A nanobody against an Arthrobacter CdiI immunity protein

Target, a CdiI immunity protein domain-containing protein (possibly one domain of it): MSVEWDAQQRDVVELVHSDGFQPWEVWVEYIAVAGNASEKAVADYIFGRGDLPQLERDLLDEGLKSLVEKEWDDQLPRFFQHVTRTNTGLEDR

Starting nanobody: DVQLQESGGGLVQAGGSLRLSCAASGSTSRIYIRGWWRQAPGKEREFVARISSIGSTRLADSVKGRFTISIDSAENTLALQMNRLKPEDTAVYYCFAYSRTNYWGQGTQVTVSS

Co-folded model of the target and the binder:
């Protein structure tokens, strides 16, 4: 249980860091799926400084699906511009 | 890591249909976006379609009304149904998946003869 807890939070922390999501962006999508934690509590969790109950963690994961979809769609022209002419070149960090 | 394997490519006459499949294996639990891109000879890779983990779809204007993207019940198999194929659809079609980083298949050739 606690190991799964750490892995779940770690995945979120890494995603937020790699994609550069702001706490308010994450919180808005999390609230949209009926999350109950404050923006501060969510910020602390996604930056690895705090904890959330399991239900709230699961709701945050659902909200992140919507956020990632929006970010991916918004970045599509940039991905296209950064692809090399002869290669997939999209394996980045 | 995620491995992607395309299948279903081949030669088809204009006006015909073809269904591409993409099997995903490995660490597939956090795939947020799956999709298809294509590359014709001498051209840059072009977006075709994507489906998100929520199930929402987006297709390129050039294929709307002719192509359909879906995930079957297994969730590890992405499909592209291609109807009313045209010679300009000739390309290598690449399966794509996004989880914190981008993953690509090796590609499958689709050739549409007139």
């Amino acid at each position: 249980m606690s190991v799964e807890w750490d892995a779940q939070q770690r995945d979120v922390v890494e995603l937020v860091h790699s994609d550069g999501f702001q706490p308010w962006e994450v919180w808005v999508e999390y609230i949209a799926v009926a999350g109950n934690a404050s923006e501060k509590a969510v910020a602390d969790y996604i930056f690895g400084r705090g904890d959330l109950p399991q239900l709230e963690r699961d709701l945050l994961d659902e909200g992140l699906k919507s956020l990632v979809e929006k970010e991916w769609d918004d970045q599509l022209p940039r991905f296209f511009q950064h692809v090399t002419r002869t290669n997939t070149g999209l394996e980045d960090r | 890591d995620v491995q992607l394997q395309e299948s279903g490519g081949g030669l088809v006459q204009a006006g015909g249909s073809l269904r591409l499949s993409c099997a995903a294996s490995g660490s597939t639990s956090r795939i947020y976006i799956r999709g298809w891109w294509r590359q014709a000879p001498g051209k840059e890779r072009e977006f075709v379609a994507r489906i998100s983990s929520i199930g929402s779809t987006r297709l390129a204007d050039s294929v709307k009304g002719r192509f359909t993207i879906s995930i079957d019940s297994a969730e590890n198999t992405l499909a592209l149904q291609m109807n009313r194929l045209k010679p300009e659809d000739t390309a290598v079609y690449y399966c794509f998946a996004y989880s914190r980083t981008n993953y690509w298949g090796q590609g499958t050739q689709v050739t549409v003869s007139s």

The site lay on the target's helices. It combined acidic residues (Asp11, Glu14, Asp19, Glu69, Asp73) and the basic Lys65 with a nonpolar surface formed by Leu15, Val68, Trp72, Leu76 and Phe80. The nanobody met it with its three CDR loops and two framework residues. All structures and binding effects described here were computed, and none was measured. Numbering is sequential along each chain, not by an antibody scheme, and every mutation was in the binder.

1. The combination p.Arg30His + p.Ser52Arg + p.Phe96Ile, one mutation per CDR, gave much lower predicted affinity than the starting design. Arg30 had formed a salt bridge with target Asp61, Ser52 had hydrogen-bonded to target Glu69, and Phe96 had rested against target Trp72. The variant could not be placed reliably, and no mutation could be singled out.

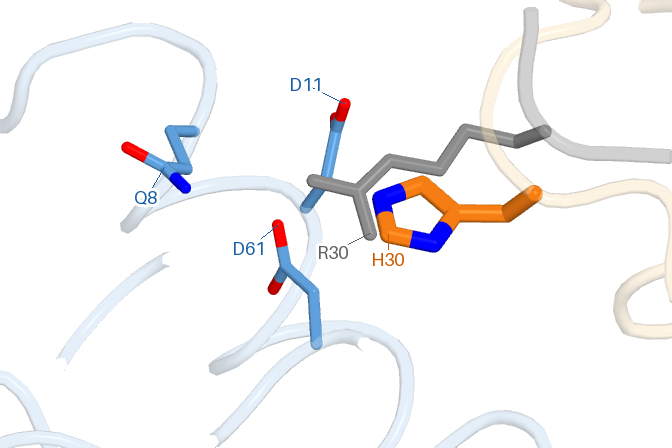
The p.Arg30His mutation near target Gln8, Asp11 and Asp61, with the old side chain gray, the new one orange and target residues blue. Only one of the repeated predictions is pictured each time, with dashes for its possible hydrogen bonds; the text goes by what most predictions agree on, which may be fewer bonds.

2. With p.Thr101Arg in CDR3, predicted affinity was essentially unchanged. Threonine had only grazed target Asp92 and Arg93, and although the pose shifted, arginine found no lasting partner.

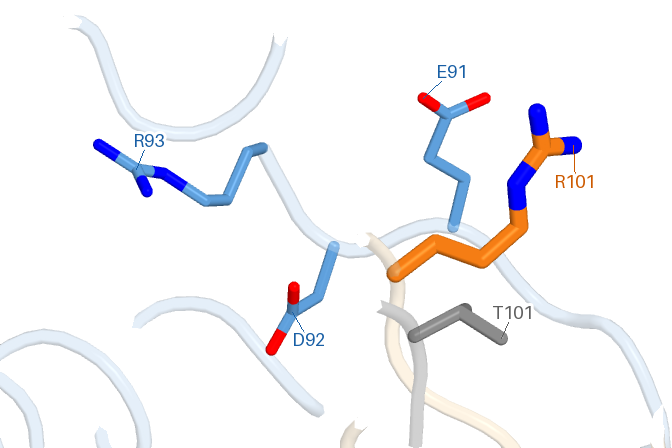
The p.Thr101Arg mutation with target Glu91, Asp92 and Arg93.

3. Predicted affinity was far lower for p.Arg30Tyr + p.Arg50Asn + p.Arg58Lys, and the pose became uncertain. All three arginines had made salt bridges with the target: Arg30 with Asp61, Arg50 with Glu69 and Asp73, and Arg58 with Asp73. Removing two positive charges at once may have been costly on this acidic surface.

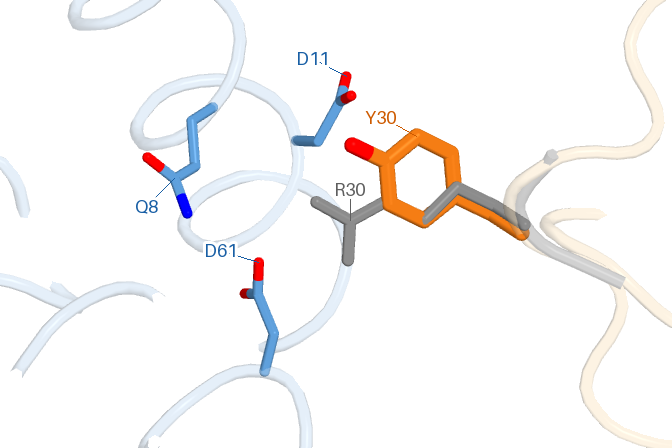
The p.Arg30Tyr mutation, laid onto the earlier pose, near target Gln8, Asp11 and Asp61.

4. The CDR2 mutation p.Ser56Thr lowered predicted affinity. Serine had hydrogen-bonded to target Glu69. Threonine retains a hydroxyl, so its extra methyl group may have fitted poorly, but no dependable pose was available to show this.

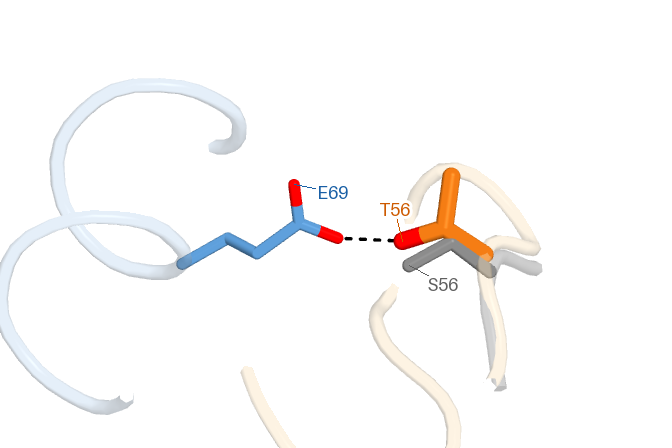
The p.Ser56Thr mutation beside target Glu69.

5. Together, p.Ile54Thr + p.Arg100Gly + p.Thr101Ile left predicted affinity about level. In a shifted pose, Thr54 kept isoleucine's packing on target Lys65 and added a hydrogen bond to Glu69, against which binder Arg50 no longer packed. Gly100 gave up arginine's contacts with target Glu14 and Leu15, including a salt bridge, for a backbone hydrogen bond to Ser18. Ile101 had no steady partner. Gains and losses may have cancelled.

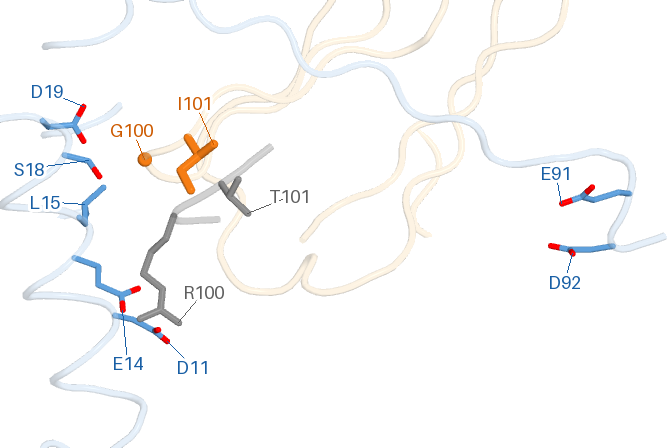
The p.Arg100Gly and p.Thr101Ile mutations with target Asp11, Glu14, Leu15, Ser18, Asp19, Glu91 and Asp92.

6. For p.Asn102Asp in CDR3, predicted affinity was higher, and this became the best design so far. Asparagine had brushed target Phe79 and Asp92, whereas aspartate held no persistent contact. The pose moved, but the contacts did not explain the gain.

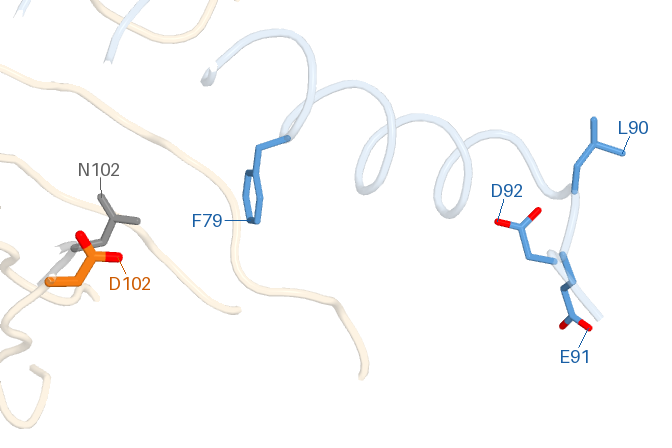
The p.Asn102Asp mutation with target Phe79, Leu90, Glu91 and Asp92.

7. Adding p.Ser53Ala in CDR2 raised predicted affinity, and the mutation was kept. Both residues packed against target Lys65. A methyl group may have suited the hydrocarbon stem of that lysine better than a hydroxyl, which is costly to bury unpaired.

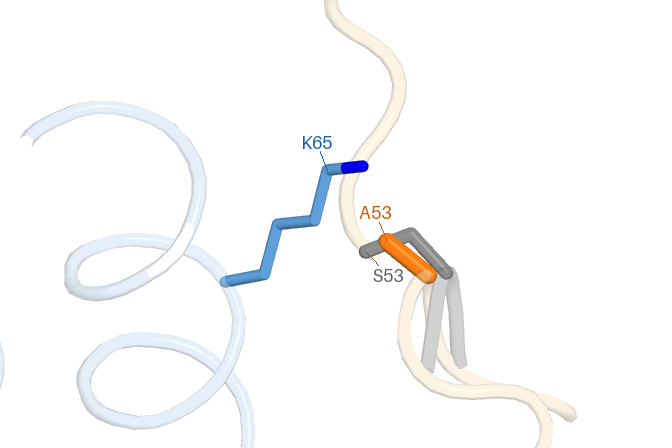
The p.Ser53Ala mutation beside target Lys65.

8. The set p.Ile54His + p.Arg58Lys + p.Tyr98Thr had much lower predicted affinity than the best design so far. His54 still lay against target Lys65 and Ser66, but Lys58 only skimmed Asp73, where arginine had packed. In CDR3, Thr98 lost tyrosine's hydrogen bond to target Asp19 and its packing on Val68. Binder Arg100 also left target Leu15 while gaining a backbone hydrogen bond to Ser18. Losing the tyrosine was a plausible cause, though not an isolated one.

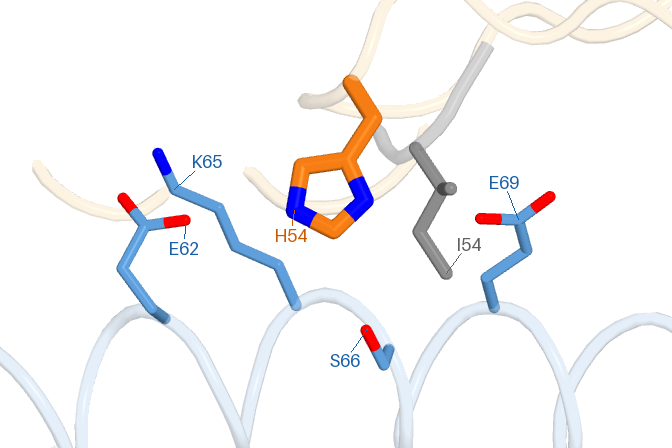
The p.Ile54His mutation with target Glu62, Lys65, Ser66 and Glu69.

9. On its own, p.Ile54Phe made predicted affinity much lower. Isoleucine had fitted against target Lys65 and Ser66, while the phenylalanine variant had no trustworthy pose. The space beside this helix was perhaps too tight for a ring, which would also fit the histidine result.

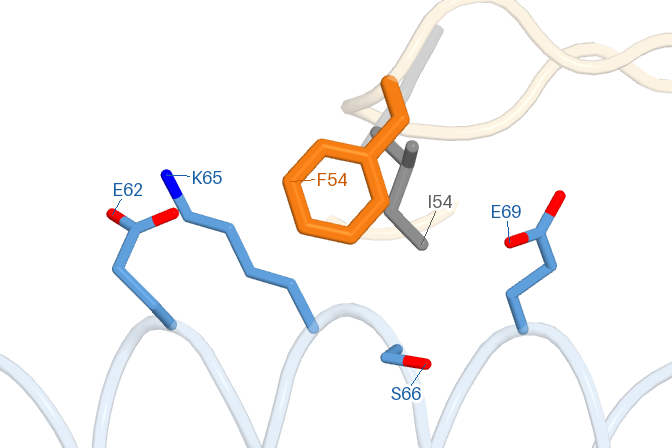
The p.Ile54Phe mutation with target Glu62, Lys65, Ser66 and Glu69.

10. Predicted affinity was sharply lower with p.Ser99Gly in CDR3. Neither residue touched the target steadily, but the neighboring Arg100 lost its packing on target Leu15. Glycine may have loosened the loop that presented Tyr98 and Arg100.

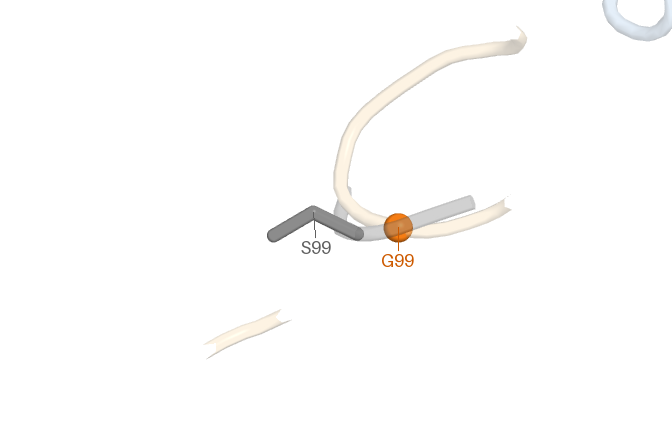
The p.Ser99Gly mutation, with no target residue close enough to be drawn.

11. The variant p.Tyr32His + p.Ser52Gly + p.Arg58Asp showed far lower predicted affinity and no reliable binding orientation. In CDR1, Tyr32 had covered target Leu15, Leu64, Lys65 and Val68, while in CDR2, Ser52 had bonded to Glu69 and Arg58 had lain against Asp73. A smaller ring, a missing hydroxyl and an acid facing another acid could each have contributed.

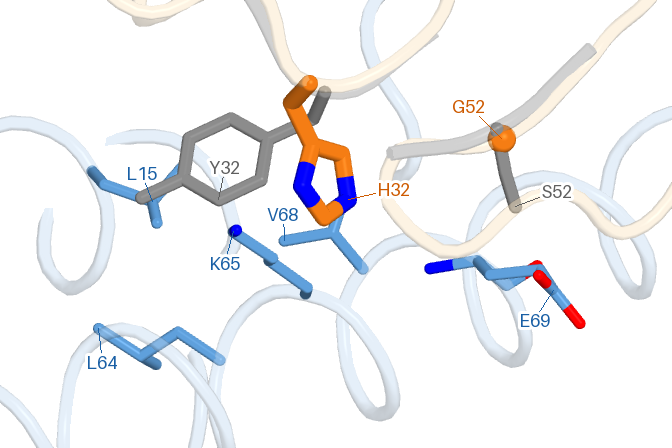
The p.Tyr32His and p.Ser52Gly mutations, laid onto the earlier pose, with target Leu15, Leu64, Lys65, Val68 and Glu69.

12. With p.Arg50Leu + p.Ser56Arg + p.Tyr98His, predicted affinity was much lower. The nanobody bound differently in the model. Leu50 packed on target Trp72 and Phe79, and Arg56, replacing the serine bonded to Glu69, took over Arg50's salt bridge with Asp73. His98 hydrogen-bonded to target Glu71 and Arg78, whereas tyrosine had engaged Asp19 and Val68. The new contacts apparently did not compensate for the old.

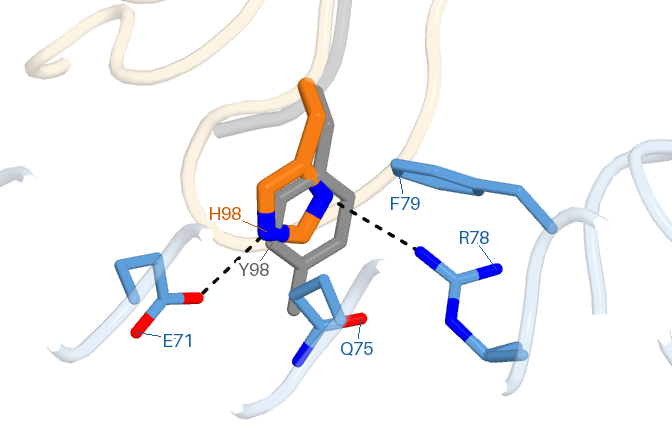
The p.Tyr98His mutation, with the old binder laid onto the new pose, near target Glu71, Gln75, Arg78 and Phe79.

13. The CDR3 mutation p.Phe96Tyr brought higher predicted affinity and joined the best design so far. The ring still packed on target Trp72 and now also hydrogen-bonded to it, presumably through the added hydroxyl. That bond probably outweighed the accompanying loss of binder Arg30's packing and salt bridge with target Asp11.

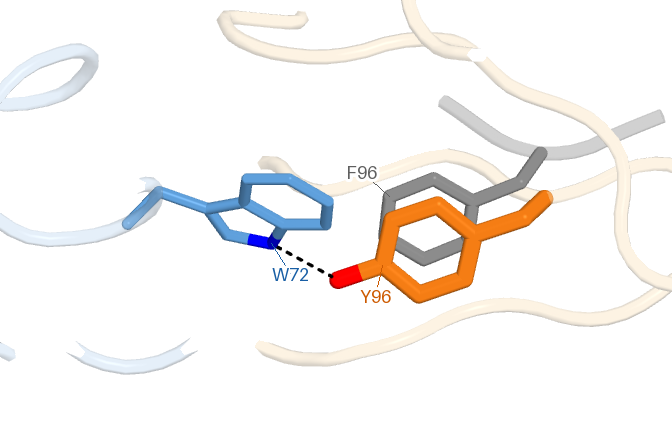
The p.Phe96Tyr mutation beside target Trp72.

14. In CDR1, p.Arg30Trp lowered predicted affinity. Arginine had paired with target Asp61 while lying against the like-charged Lys65. Tryptophan kept only the packing on Lys65, and its bulky ring seemingly offered too little in exchange for the salt bridge.

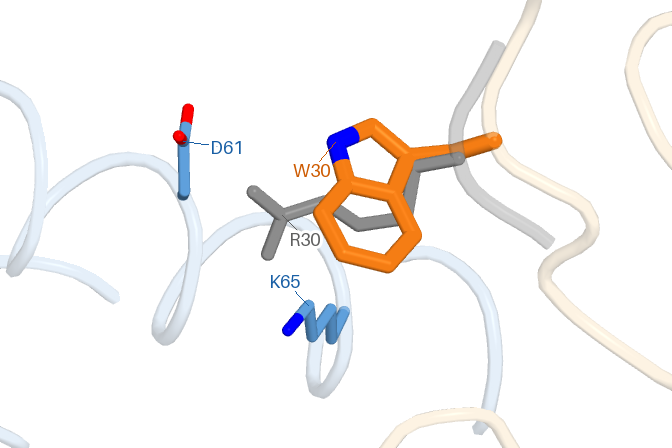
The p.Arg30Trp mutation with target Asp61 and Lys65.

15. Lower predicted affinity followed p.Ser29Gly, also in CDR1. Serine's light touch on target Asp11 disappeared. As at position 99, added backbone freedom may also have mattered.

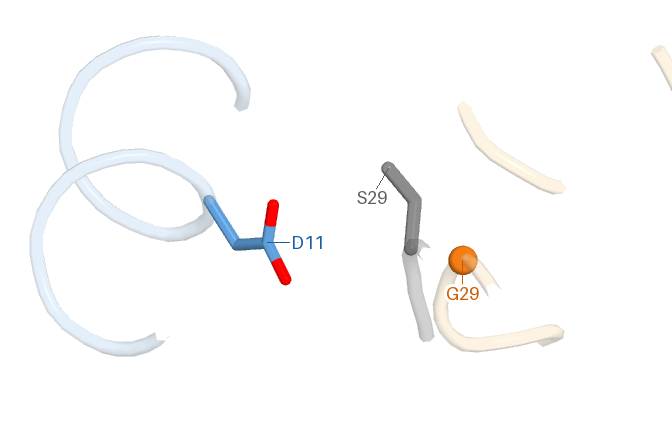
The p.Ser29Gly mutation near target Asp11.

16. For p.Arg30Pro + p.Ile54Thr + p.Arg58Leu, predicted affinity was higher, and all three mutations were carried forward. In a shifted pose, Pro30 packed on target Asp11, giving up both the bridge to Asp61 and the like-charge encounter with Lys65. Thr54 stayed against target Lys65 and hydrogen-bonded to Glu69, where isoleucine had only packed. Leu58 lost the bridge to target Asp73 and merely grazed it and Leu76. A stiffer CDR1 and the new hydrogen bond may have helped, but their effects could not be separated.

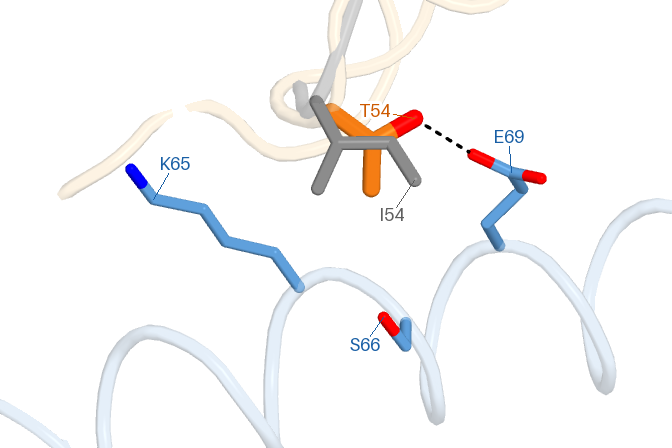
The p.Ile54Thr mutation with target Lys65, Ser66 and Glu69.

17. Predicted affinity was about the same with p.Leu58Ile, so leucine stayed. Isoleucine packed on target Leu76, which leucine had only brushed. As the pose shifted, framework Trp37 gained contact with target Phe79 and framework Phe47 lost contact with target Trp72, apparently an even trade.

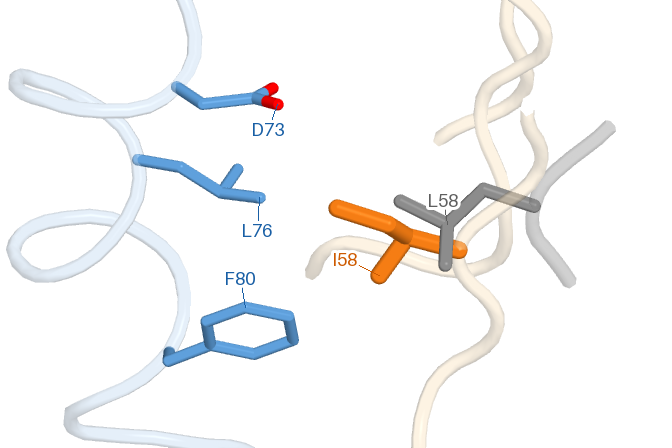
The p.Leu58Ile mutation with target Asp73, Leu76 and Phe80.

18. The mutation p.Leu58Trp gave far lower predicted affinity. Tryptophan also packed on target Leu76, and the pose again shifted, parting binder Phe47 from target Trp72. This time Trp37 gained nothing. The contacts hardly accounted for so large a drop, though the ring's bulk may have been responsible.

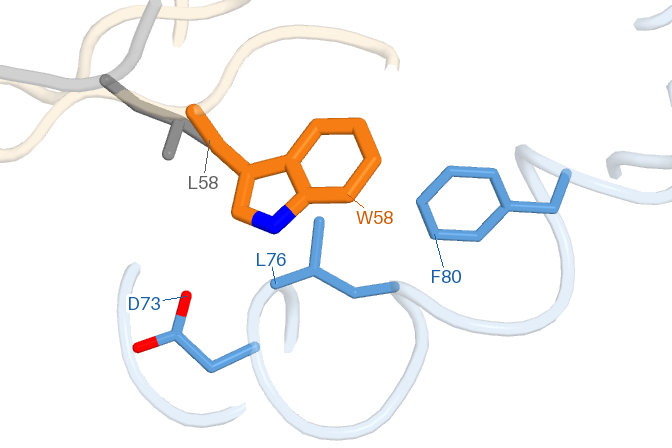
The p.Leu58Trp mutation with target Asp73, Leu76 and Phe80.

The best design overall came from trial 16 and carried p.Arg30Pro + p.Ser53Ala + p.Ile54Thr + p.Arg58Leu + p.Phe96Tyr + p.Asn102Asp. Its predicted affinity was far higher than the starting design's, and its interface was modelled with confidence.

Final nanobody: DVQLQESGGGLVQAGGSLRLSCAASGSTSPIYIRGWWRQAPGKEREFVARISATGSTLLADSVKGRFTISIDSAENTLALQMNRLKPEDTAVYYCYAYSRTDYWGQGTQVTVSS

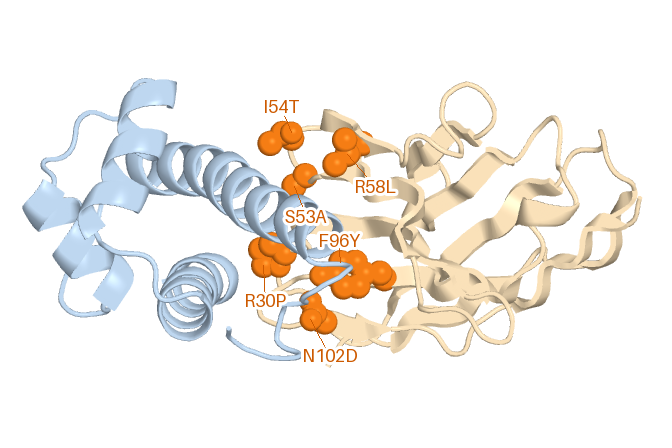
The final complex, with the target pale blue, the binder pale orange and side chains that differ from the start as orange spheres.

The predictions favored a nonpolar, largely aromatic center bordered by polar partners for the target's acids. Binder Ile33, Phe47, Arg50, Tyr96 and Tyr98 surrounded target Trp72, with tyrosine preferred to phenylalanine at position 96. Binder Trp37 and Phe47 covered target Leu76, and binder Tyr32 spanned Leu15, Lys65 and Val68. At the border, the binder's Ser52 and Thr54 hydrogen-bonded to Glu69, Tyr98 to Asp19 and Ser29 to Asp11. Binder Arg50 paired with Asp73 and Arg100 with Asp11 and Glu14, although Arg100 proved replaceable in one combination.

Elsewhere the models favored compact side chains: alanine at 53, serine at 56, leucine or isoleucine at 58 and, as part of a combination, proline at 30. Aspartate at 102 helped without an evident contact. The predictions argued against bulky rings at 30, 54 and 58, threonine at 56 and glycine at 29 or 99. Every variant that replaced Tyr32, Arg50, Ser52 or Tyr98 had much lower predicted affinity, though none of these residues was changed alone.